# Side-chain edits in a minibinder against a cyclic nucleotide-binding domain-containing protein

Target: MADSISLADKLATFGDYWSPRTITTFNDCDVMVVKVKGEFTWHKHDDTDDFFLVLKGHLDIEMRDRTVTLGPGELYVVPKGVEHRPVAREEVHLMLIEPTGTPNTGDTATAAARKLA

Starting binder: GVSEEQIRELVREAYRQARREFERIARKYGLSNGQARRLLRQLAYRVAFRLIKRTAREHGVSVEELVPRVMRELQKEYGIRVI

Predicted complex (target, then binder):
């Protein structure tokens, strides 16, 4: 089995922004790291919460009624259905956790993904 | 600059290419559902980034401008989660 995971080492292997890398799994979730800079667009996830842990830099999570600012070592969970927009005014390093999902066997799109990735 | 229609076209092509490579790999390997989703997602990111770099060069725009626009569209239209 693999050794411990260094988040810094994993983050050092790529420079692309907005392109999360799965570094391990935990139960039915992917644990990922990502670099971001700039602003994403407004979006929401109806079926899952959205987990943000800041490792480096400061991230603003804009919501329609307020903004949450995260620095290193801080985390926030945007509840499912809540519209938000991540804004990084500098390069920010994040750890994300999201469900991997268990496809229903009748779901054609998920069945195709199950076959491959 | 690059129009929103051009962004949609880039994303559509990125997904098509990622899907083709995904299917090529699947013929050789048995993947769990989680492995399958992760593979398709990572292939989509790789192809998208390659097309972003090309488009940035061709239109004289920065990669920094294009990346969030492309990744948002990839998430919205094809369910390839980014954030």
């Amino acid at each position: 089995m693999a050794d411990s995971i260094s988040l810094a080492d994993k983050l050092a292997t790529f420079g692309d922004y907005w392109s999360p890398r799965t570094i391990t799994t935990f139960n039915d979730c992917d644990v990922m790291v990502v670099k971001v800079k700039g602003e994403f667009t407004w979006h929401k996830h109806d079926d899952t919460d959205d987990f943000f842990l800041v490792l480096k830099g400061h991230l603003d999570i804009e919501m329609r009624d307020r903004t949450v600012t995260l620095g290193p070592g801080e985390l926030y969970v945007v509840p499912k259905g809540v519209e938000h927009r991540p804004v990084a005014r500098e390069e920010v390093h994040l750890m994300l956790i999201e469900p991997t999902g268990t496809p229903n066997t009748g779901d054609t799109a998920t069945a195709a993904a199950r076959k491959l990735a | 600059g690059v129009s929103e229609e051009q962004i949609r076209e880039l994303v559509r092509e990125a997904y098509r290419q990622a899907r083709r490579e995904f299917e090529r790999i699947a013929r050789k390997y048995g993947l769990s559902n989680g492995q399958a989703r992760r593979l398709l997602r990572q292939l989509a990111y790789r192809v998208a980034f390659r097309l972003i770099k090309r488009t940035a060069r061709e239109h004289g725009v920065s990669v920094e401008e294009l990346v969030p626009r492309v990744m948002r569209e990839l998430q919205k239209e094809y369910g390839i989660r980014v954030i």

Nothing here has been tested in the laboratory: all structures and effects on binding are computed predictions.

## Tyrosine in place of Asn33, serine in place of Val67

Binder Asn33 touches target Pro103 and Arg114, and binder Val67 touches target Trp18. Introduced together, these edits are a predicted improvement, and the candidate becomes the running best. Tyr33 lies against target residues 101–103 and Thr110 and hydrogen-bonds to the Thr102 backbone, while Ser67 only grazes the target. Either edit could be responsible.

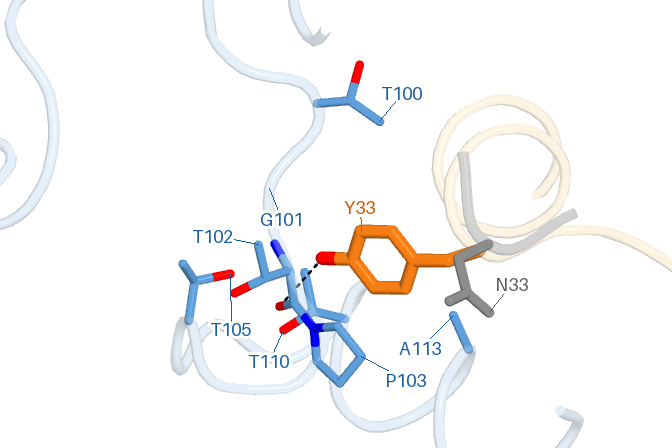
Tyrosine (orange) in place of Asn33 (gray), with target residues including Thr102 and Pro103 in blue. The close-ups each come from a single predicted structure, whose polar contacts are dashed; the text goes by what most predictions agree on, which may be fewer bonds.

## Methionine in place of Arg41, asparagine in place of Ile83

Binder Arg41 pairs with target Asp30 and Glu98; the terminal Ile83 nestles among target Trp18, Phe40, Phe52 and Pro86. From what the model says, these edits likely diminish binding greatly. No reliable pose emerges, plausibly because a charge and a hydrophobic anchor disappear together.

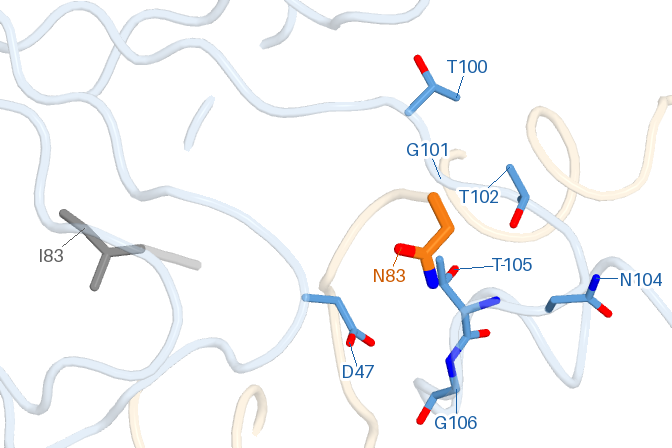
Asparagine in place of Ile83, overlaid on the earlier pose, near target Asp47 and Thr100.

## Leucine in place of Arg37, threonine in place of Arg72

Binder Arg37 engages target Glu98 and Thr100, and binder Arg72 rests on target Phe40 and Thr41. With these edits, predicted affinity will probably stay put. Thr72 keeps the same partners, while Leu37 meets target Gly101, Thr110 and Ala113, perhaps offsetting lost polar bonds with packing.

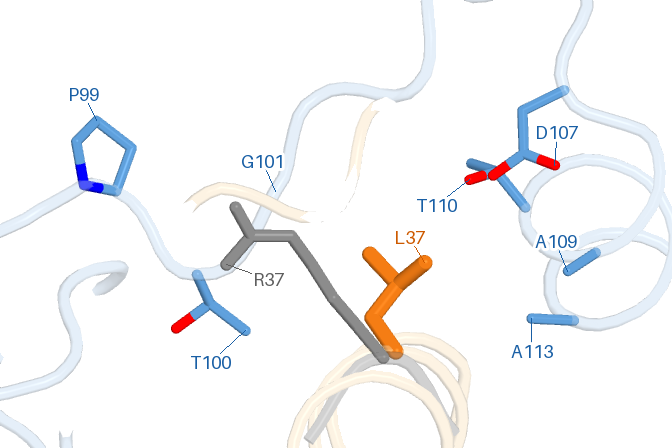
Leucine in place of Arg37, near target Gly101, Thr110 and Ala113.

## Alanine in place of Tyr33, glutamate in place of Gln42

In the binder's second helix, Tyr33 covers the target's Gly101–Pro103 loop and Gln42 bonds to the backbone of target Pro20. Modelled binding holds steady versus the running best. Ala33 makes no lasting contact, and Glu42 bonds to target Thr22. Either the tyrosine is dispensable or the glutamate compensates.

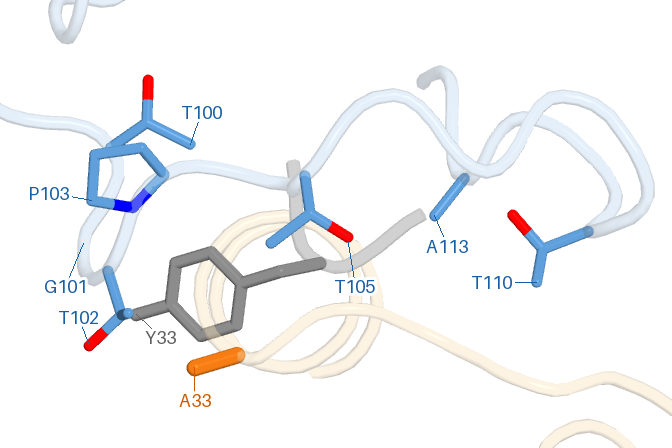
Alanine in place of Tyr33, near target Thr102 and Pro103.

## Leucine in place of Tyr45, valine in place of Met71

Binder Tyr45 lies on target Ser19 and Pro20, and binder Met71 on target Trp18. The computed verdict is worsened binding. Val71 still reaches the tryptophan, but Leu45 loses the proline, as does binder Gln42. Aromatic rings stack well on proline, which may explain part of the cost.

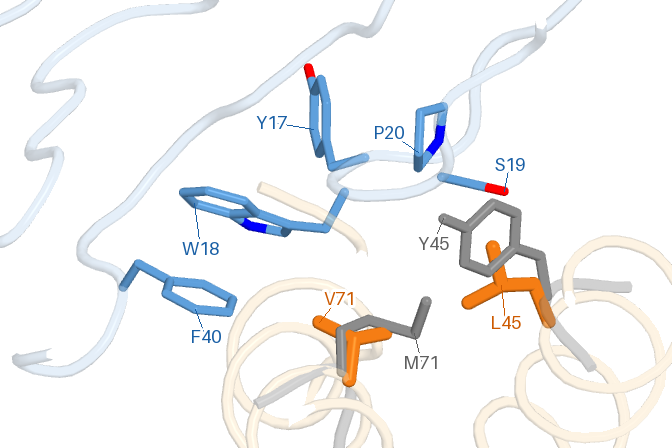
Leucine in place of Tyr45 and valine in place of Met71, near target Trp18 and Pro20.

## Proline in place of both Arg72 and Arg81

Binder Arg72 touches target Phe40 and Thr41; Arg81, in the binder's tail, forms salt bridges with target Asp50 and Glu98. When both prolines enter the running best, predicted binding is severely weakened. The candidate has no dependable pose. Lost charge pairing and a distorted third helix are both plausible causes.

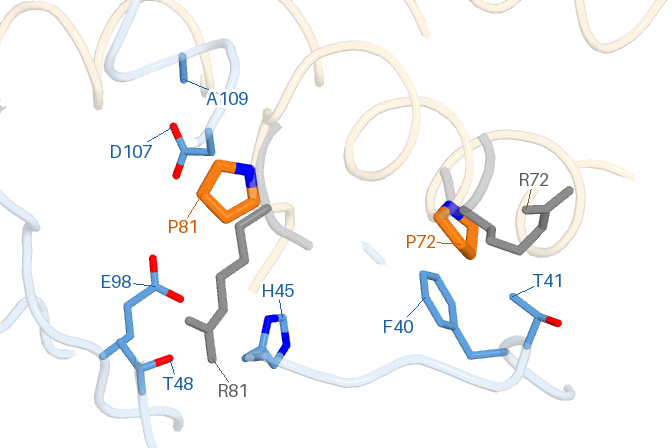
Prolines in place of Arg72 and Arg81, overlaid on the earlier pose, near target Phe40 and Glu98.

## Serine in place of Glu77

Glu77, in the binder's third helix, has no stable target contact. Introduced here, serine is predicted to be a neutral change. It finds no partner either, suggesting that this position lies outside the interface.

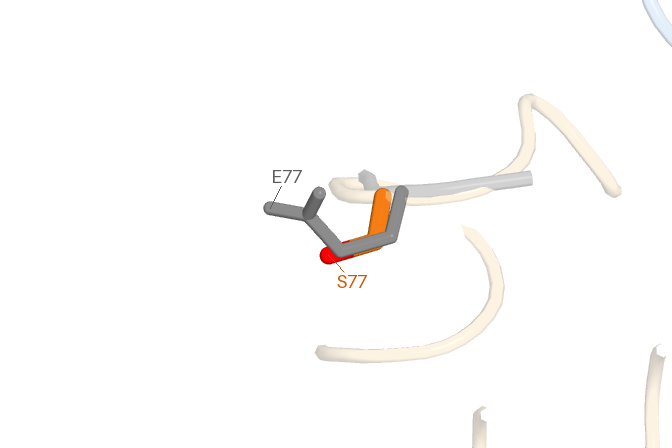
Serine in place of Glu77, with no target residue close enough to draw.

## Alanine in place of Arg72

Binder Arg72 leans on target Phe40 and Thr41 without a salt bridge. According to the model, alanine likely enhances binding, and it is carried forward. Both contacts persist, so a small, helix-favoring residue may provide the same packing without having to restrain a long, charged chain.

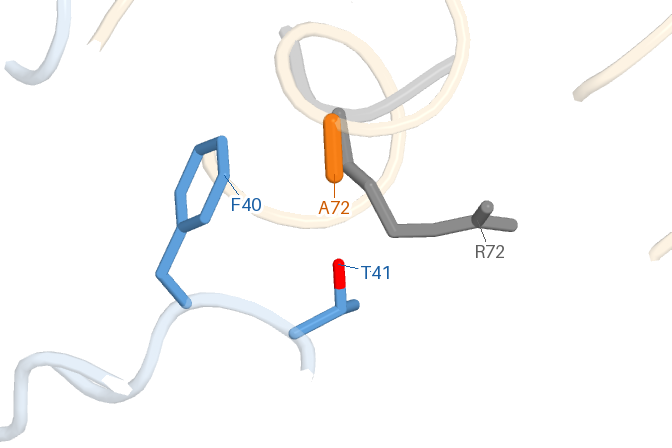
Alanine in place of Arg72, beside target Phe40 and Thr41.

## Asparagine in place of both Tyr33 and Arg38

Binder Tyr33 covers the loop around target Thr102, and binder Arg38 pairs with target Asp30. With these edits, affinity is expected to decrease. Both asparagines merely brush the target, and binder Arg37 loses its bridge to target Glu98. Since an earlier candidate tolerates losing Tyr33, the missing salt bridges seem the likelier cause.

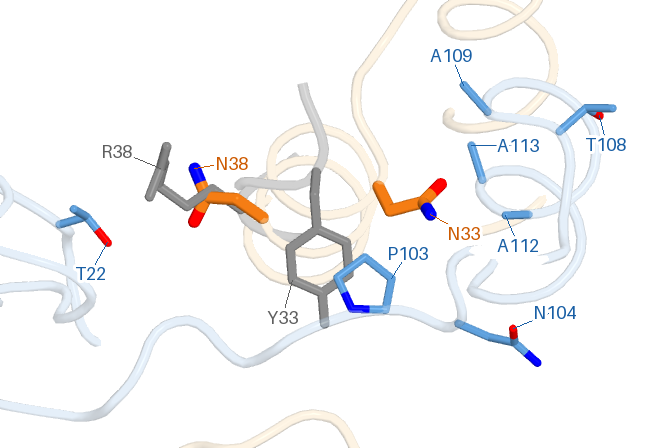
Asparagines in place of Tyr33 and Arg38, near target Pro103 and Thr22.

## Glycine in place of Ala36, phenylalanine in place of Val82

Binder Ala36 skims target Thr110 and Ala113, while binder Val82 sits against target Trp18 and Phe40. Computed binding deteriorates sharply versus the running best. Phe82 adds target Pro20, but binder Arg37 and Arg41 lose their bridges to target Glu98. The ring may crowd the site, or glycine may loosen the second helix.

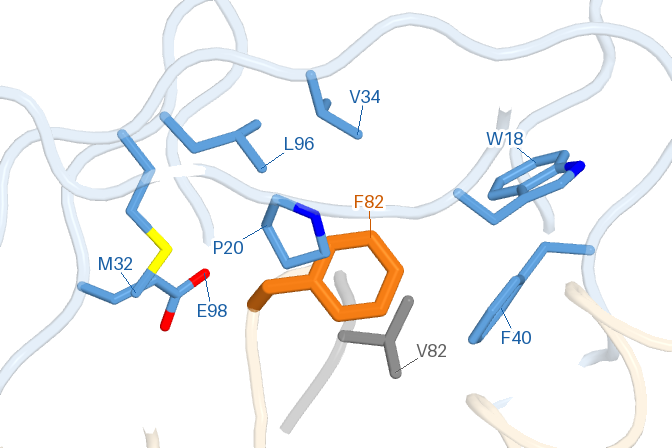
Phenylalanine in place of Val82, near target Trp18, Pro20 and Phe40.

## Glutamine in place of Tyr33, tyrosine in place of Arg41

Binder Tyr33 spans target Gly101–Pro103, and binder Arg41 pairs with target Glu98. The predicted verdict is steady binding. The pose shifts, Gln33 keeps only target Pro103, and Tyr41 has no lasting partner. These thinner contacts do not explain the result.

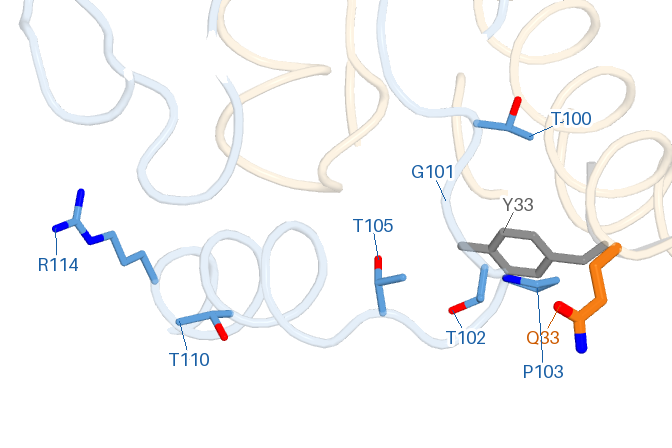
Glutamine in place of Tyr33, near target Pro103 and Thr110.

## Valine in place of Ala26, methionine in place of Arg38

Binder Ala26 grazes target Leu116, and binder Arg38 contacts target Thr22 and Asp30. When these edits enter the running best, modelled binding is greatly weakened. In a shifted pose, Val26 loses contact and Met38 lies on target Trp18 and Pro20. Losing the Asp30 salt bridge may let the binder slip, though valine could contribute.

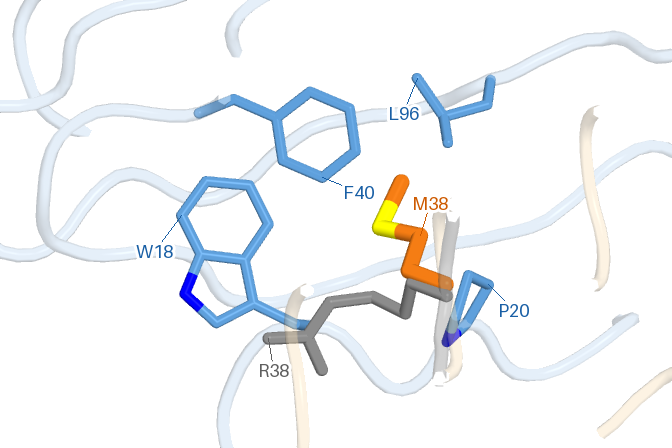
Methionine in place of Arg38, near target Trp18 and Pro20, with the old binder overlaid on the new pose.

## Phenylalanine in place of Pro68

Pro68, in the binder's third helix, fits against target Trp18 and Phe40. Introduced here, phenylalanine is a predicted setback. It keeps target Trp18 but trades Phe40 for Gly38 and Glu39, suggesting that the ring is too large for the proline's niche.

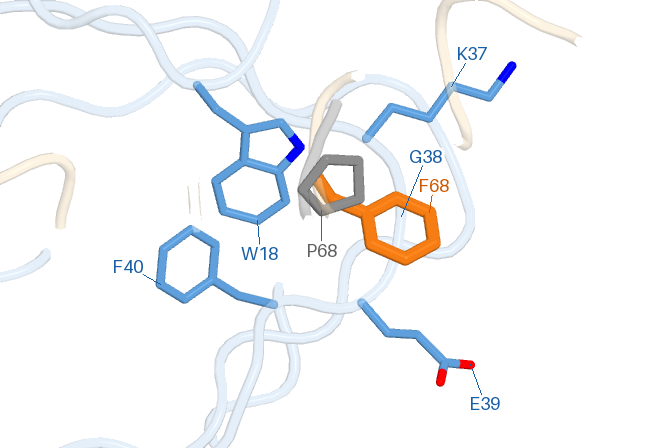
Phenylalanine in place of Pro68, near target Trp18, Glu39 and Phe40.

## Alanine in place of Met71, lysine in place of Ala72

Binder Met71 touches target Trp18, and its neighbor Ala72 touches target Phe40 and Thr41. The model indicates that these edits likely diminish binding substantially. The partners are unchanged and offer no explanation. Alanine may cover the tryptophan less fully, and lysine may share arginine's apparent drawback at position 72.

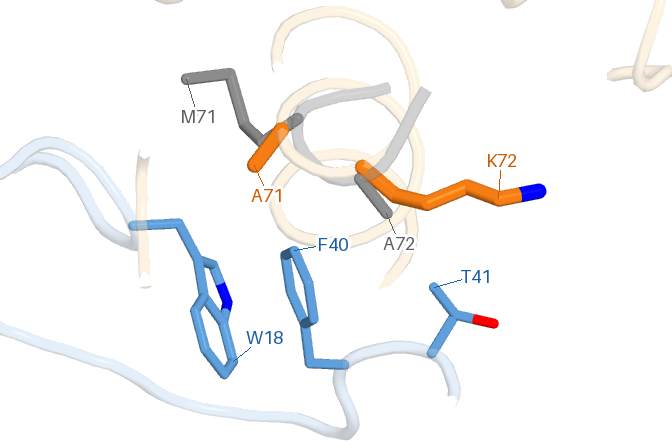
Alanine in place of Met71 and lysine in place of Ala72, near target Trp18, Phe40 and Thr41.

## Lysine in place of Arg37, asparagine in place of Phe49

Binder Arg37 bonds to target Glu98 and the Thr100 backbone, while binder Phe49 touches target Asp16. With these edits, affinity is expected to increase, and both join the running best. Lys37 keeps the backbone bond and switches its salt bridge to target Asp107. Asn49 retains target Asp16 and adds a hydrogen bond to Ser19. Either may better suit its polar surroundings.

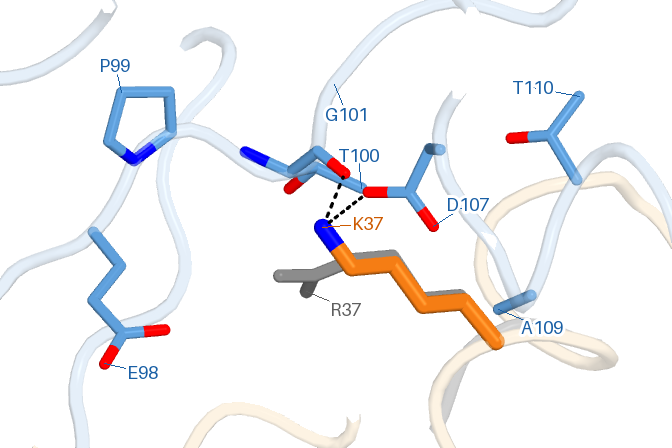
Lysine in place of Arg37, near target Glu98, Thr100 and Asp107.

## Alanine in place of Pro68, lysine in place of Ala72

Binder Pro68 contacts target Trp18, Glu39 and Phe40, and binder Ala72 contacts target Phe40 and Thr41. Predicted binding falls far below the running best. Ala68 keeps only the tryptophan, while Lys72 retains both partners. Reduced packing and a long, charged chain beside target Phe40 may both hurt.

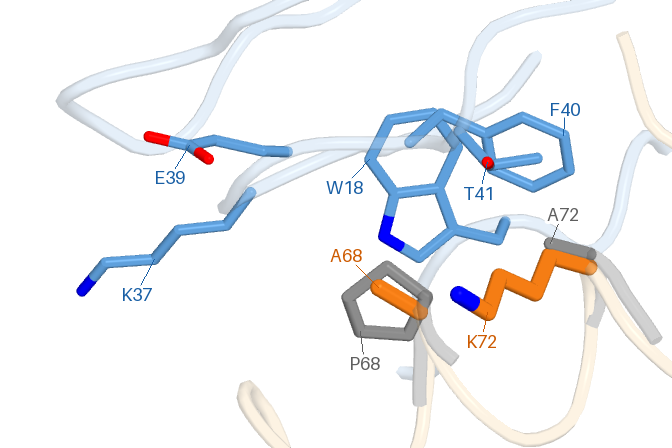
Alanine in place of Pro68 and lysine in place of Ala72, near target Trp18 and Phe40.

## Glutamine in place of Tyr78, alanine in place of Val82

Binder Tyr78 just reaches target Thr108, and binder Val82 meets target Trp18 and Phe40. The modelled verdict is much worse binding. Gln78 stays peripheral, Ala82 trades target Trp18 for His43, and binder Ile83 loses target Pro86. Alanine may be too small to seat the tail.

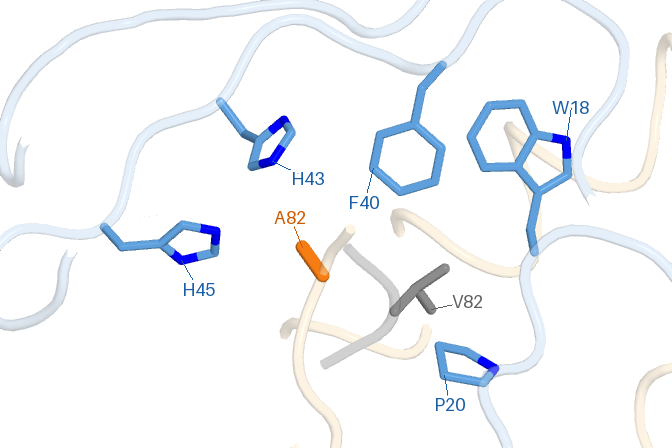
Alanine in place of Val82, near target Trp18, Phe40 and His43.

## Proline in place of Tyr33, isoleucine in place of Tyr45

Binder Tyr33 covers target Gly101–Pro103 and Thr110, and binder Tyr45 covers target Ser19 and Pro20. When these edits enter the running best, computed binding is weakened. The pose shifts; Pro33 keeps only target Pro103, while Ile45 retains both partners. Proline's rigid backbone or the loss of a flat ring at 45 could be responsible.

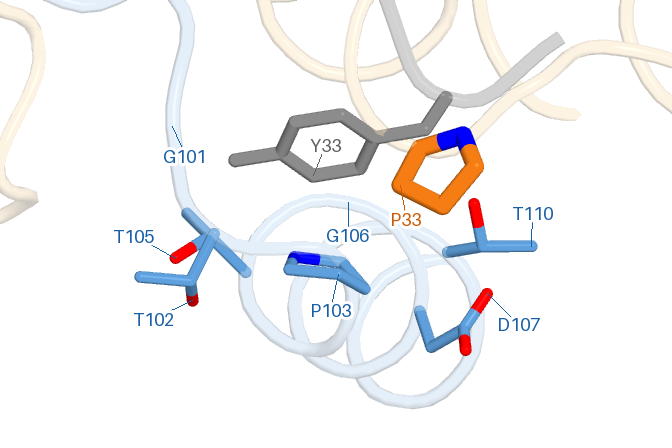
Proline in place of Tyr33, near target Pro103 and Thr110.

## The overall best and what this target wants

The best candidate, predicted to bind far better than the start, carries Tyr33, Lys37, Asn49, Ser67 and Ala72.

Final binder: GVSEEQIRELVREAYRQARREFERIARKYGLSYGQAKRLLRQLAYRVANRLIKRTAREHGVSVEELSPRVMAELQKEYGIRVI

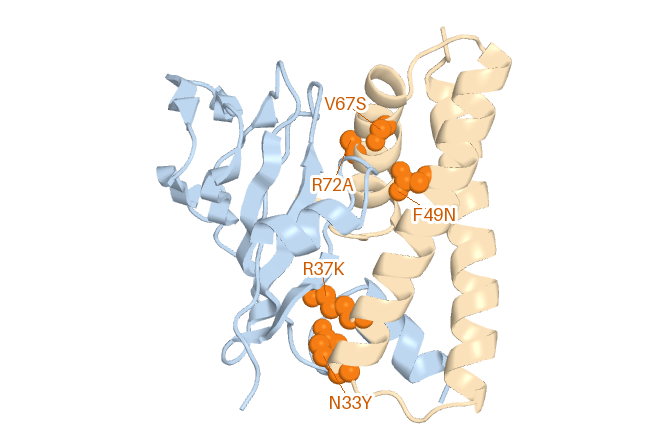
The final complex, with the target pale blue, the binder pale orange and the edited side chains as orange spheres.

The predictions favor closely fitted nonpolar side chains around target Trp18 and Phe40, supplied by binder Pro68, Met71, Ala72, Val82 and Ile83. Single edits support proline over phenylalanine at 68 and alanine over arginine at 72; the other preferences are inferred from paired edits.

They also favor positive charges facing the target's acids: binder Arg38 at target Asp30, binder Arg81 at target Asp50 and Glu98, and possibly binder Lys37 at target Asp107. Along target Asp16–Pro20, an aromatic residue at binder position 45 and a small hydrogen-bonding one at 49 appear suitable. Binder positions 33, 37, 41, 42 and 77 each tolerate at least one substitution.

The predictions disfavor candidates that remove the charge at 38 or 81, resize 68, 71 or 82, make 83 polar, or put a long, positively charged chain at 72.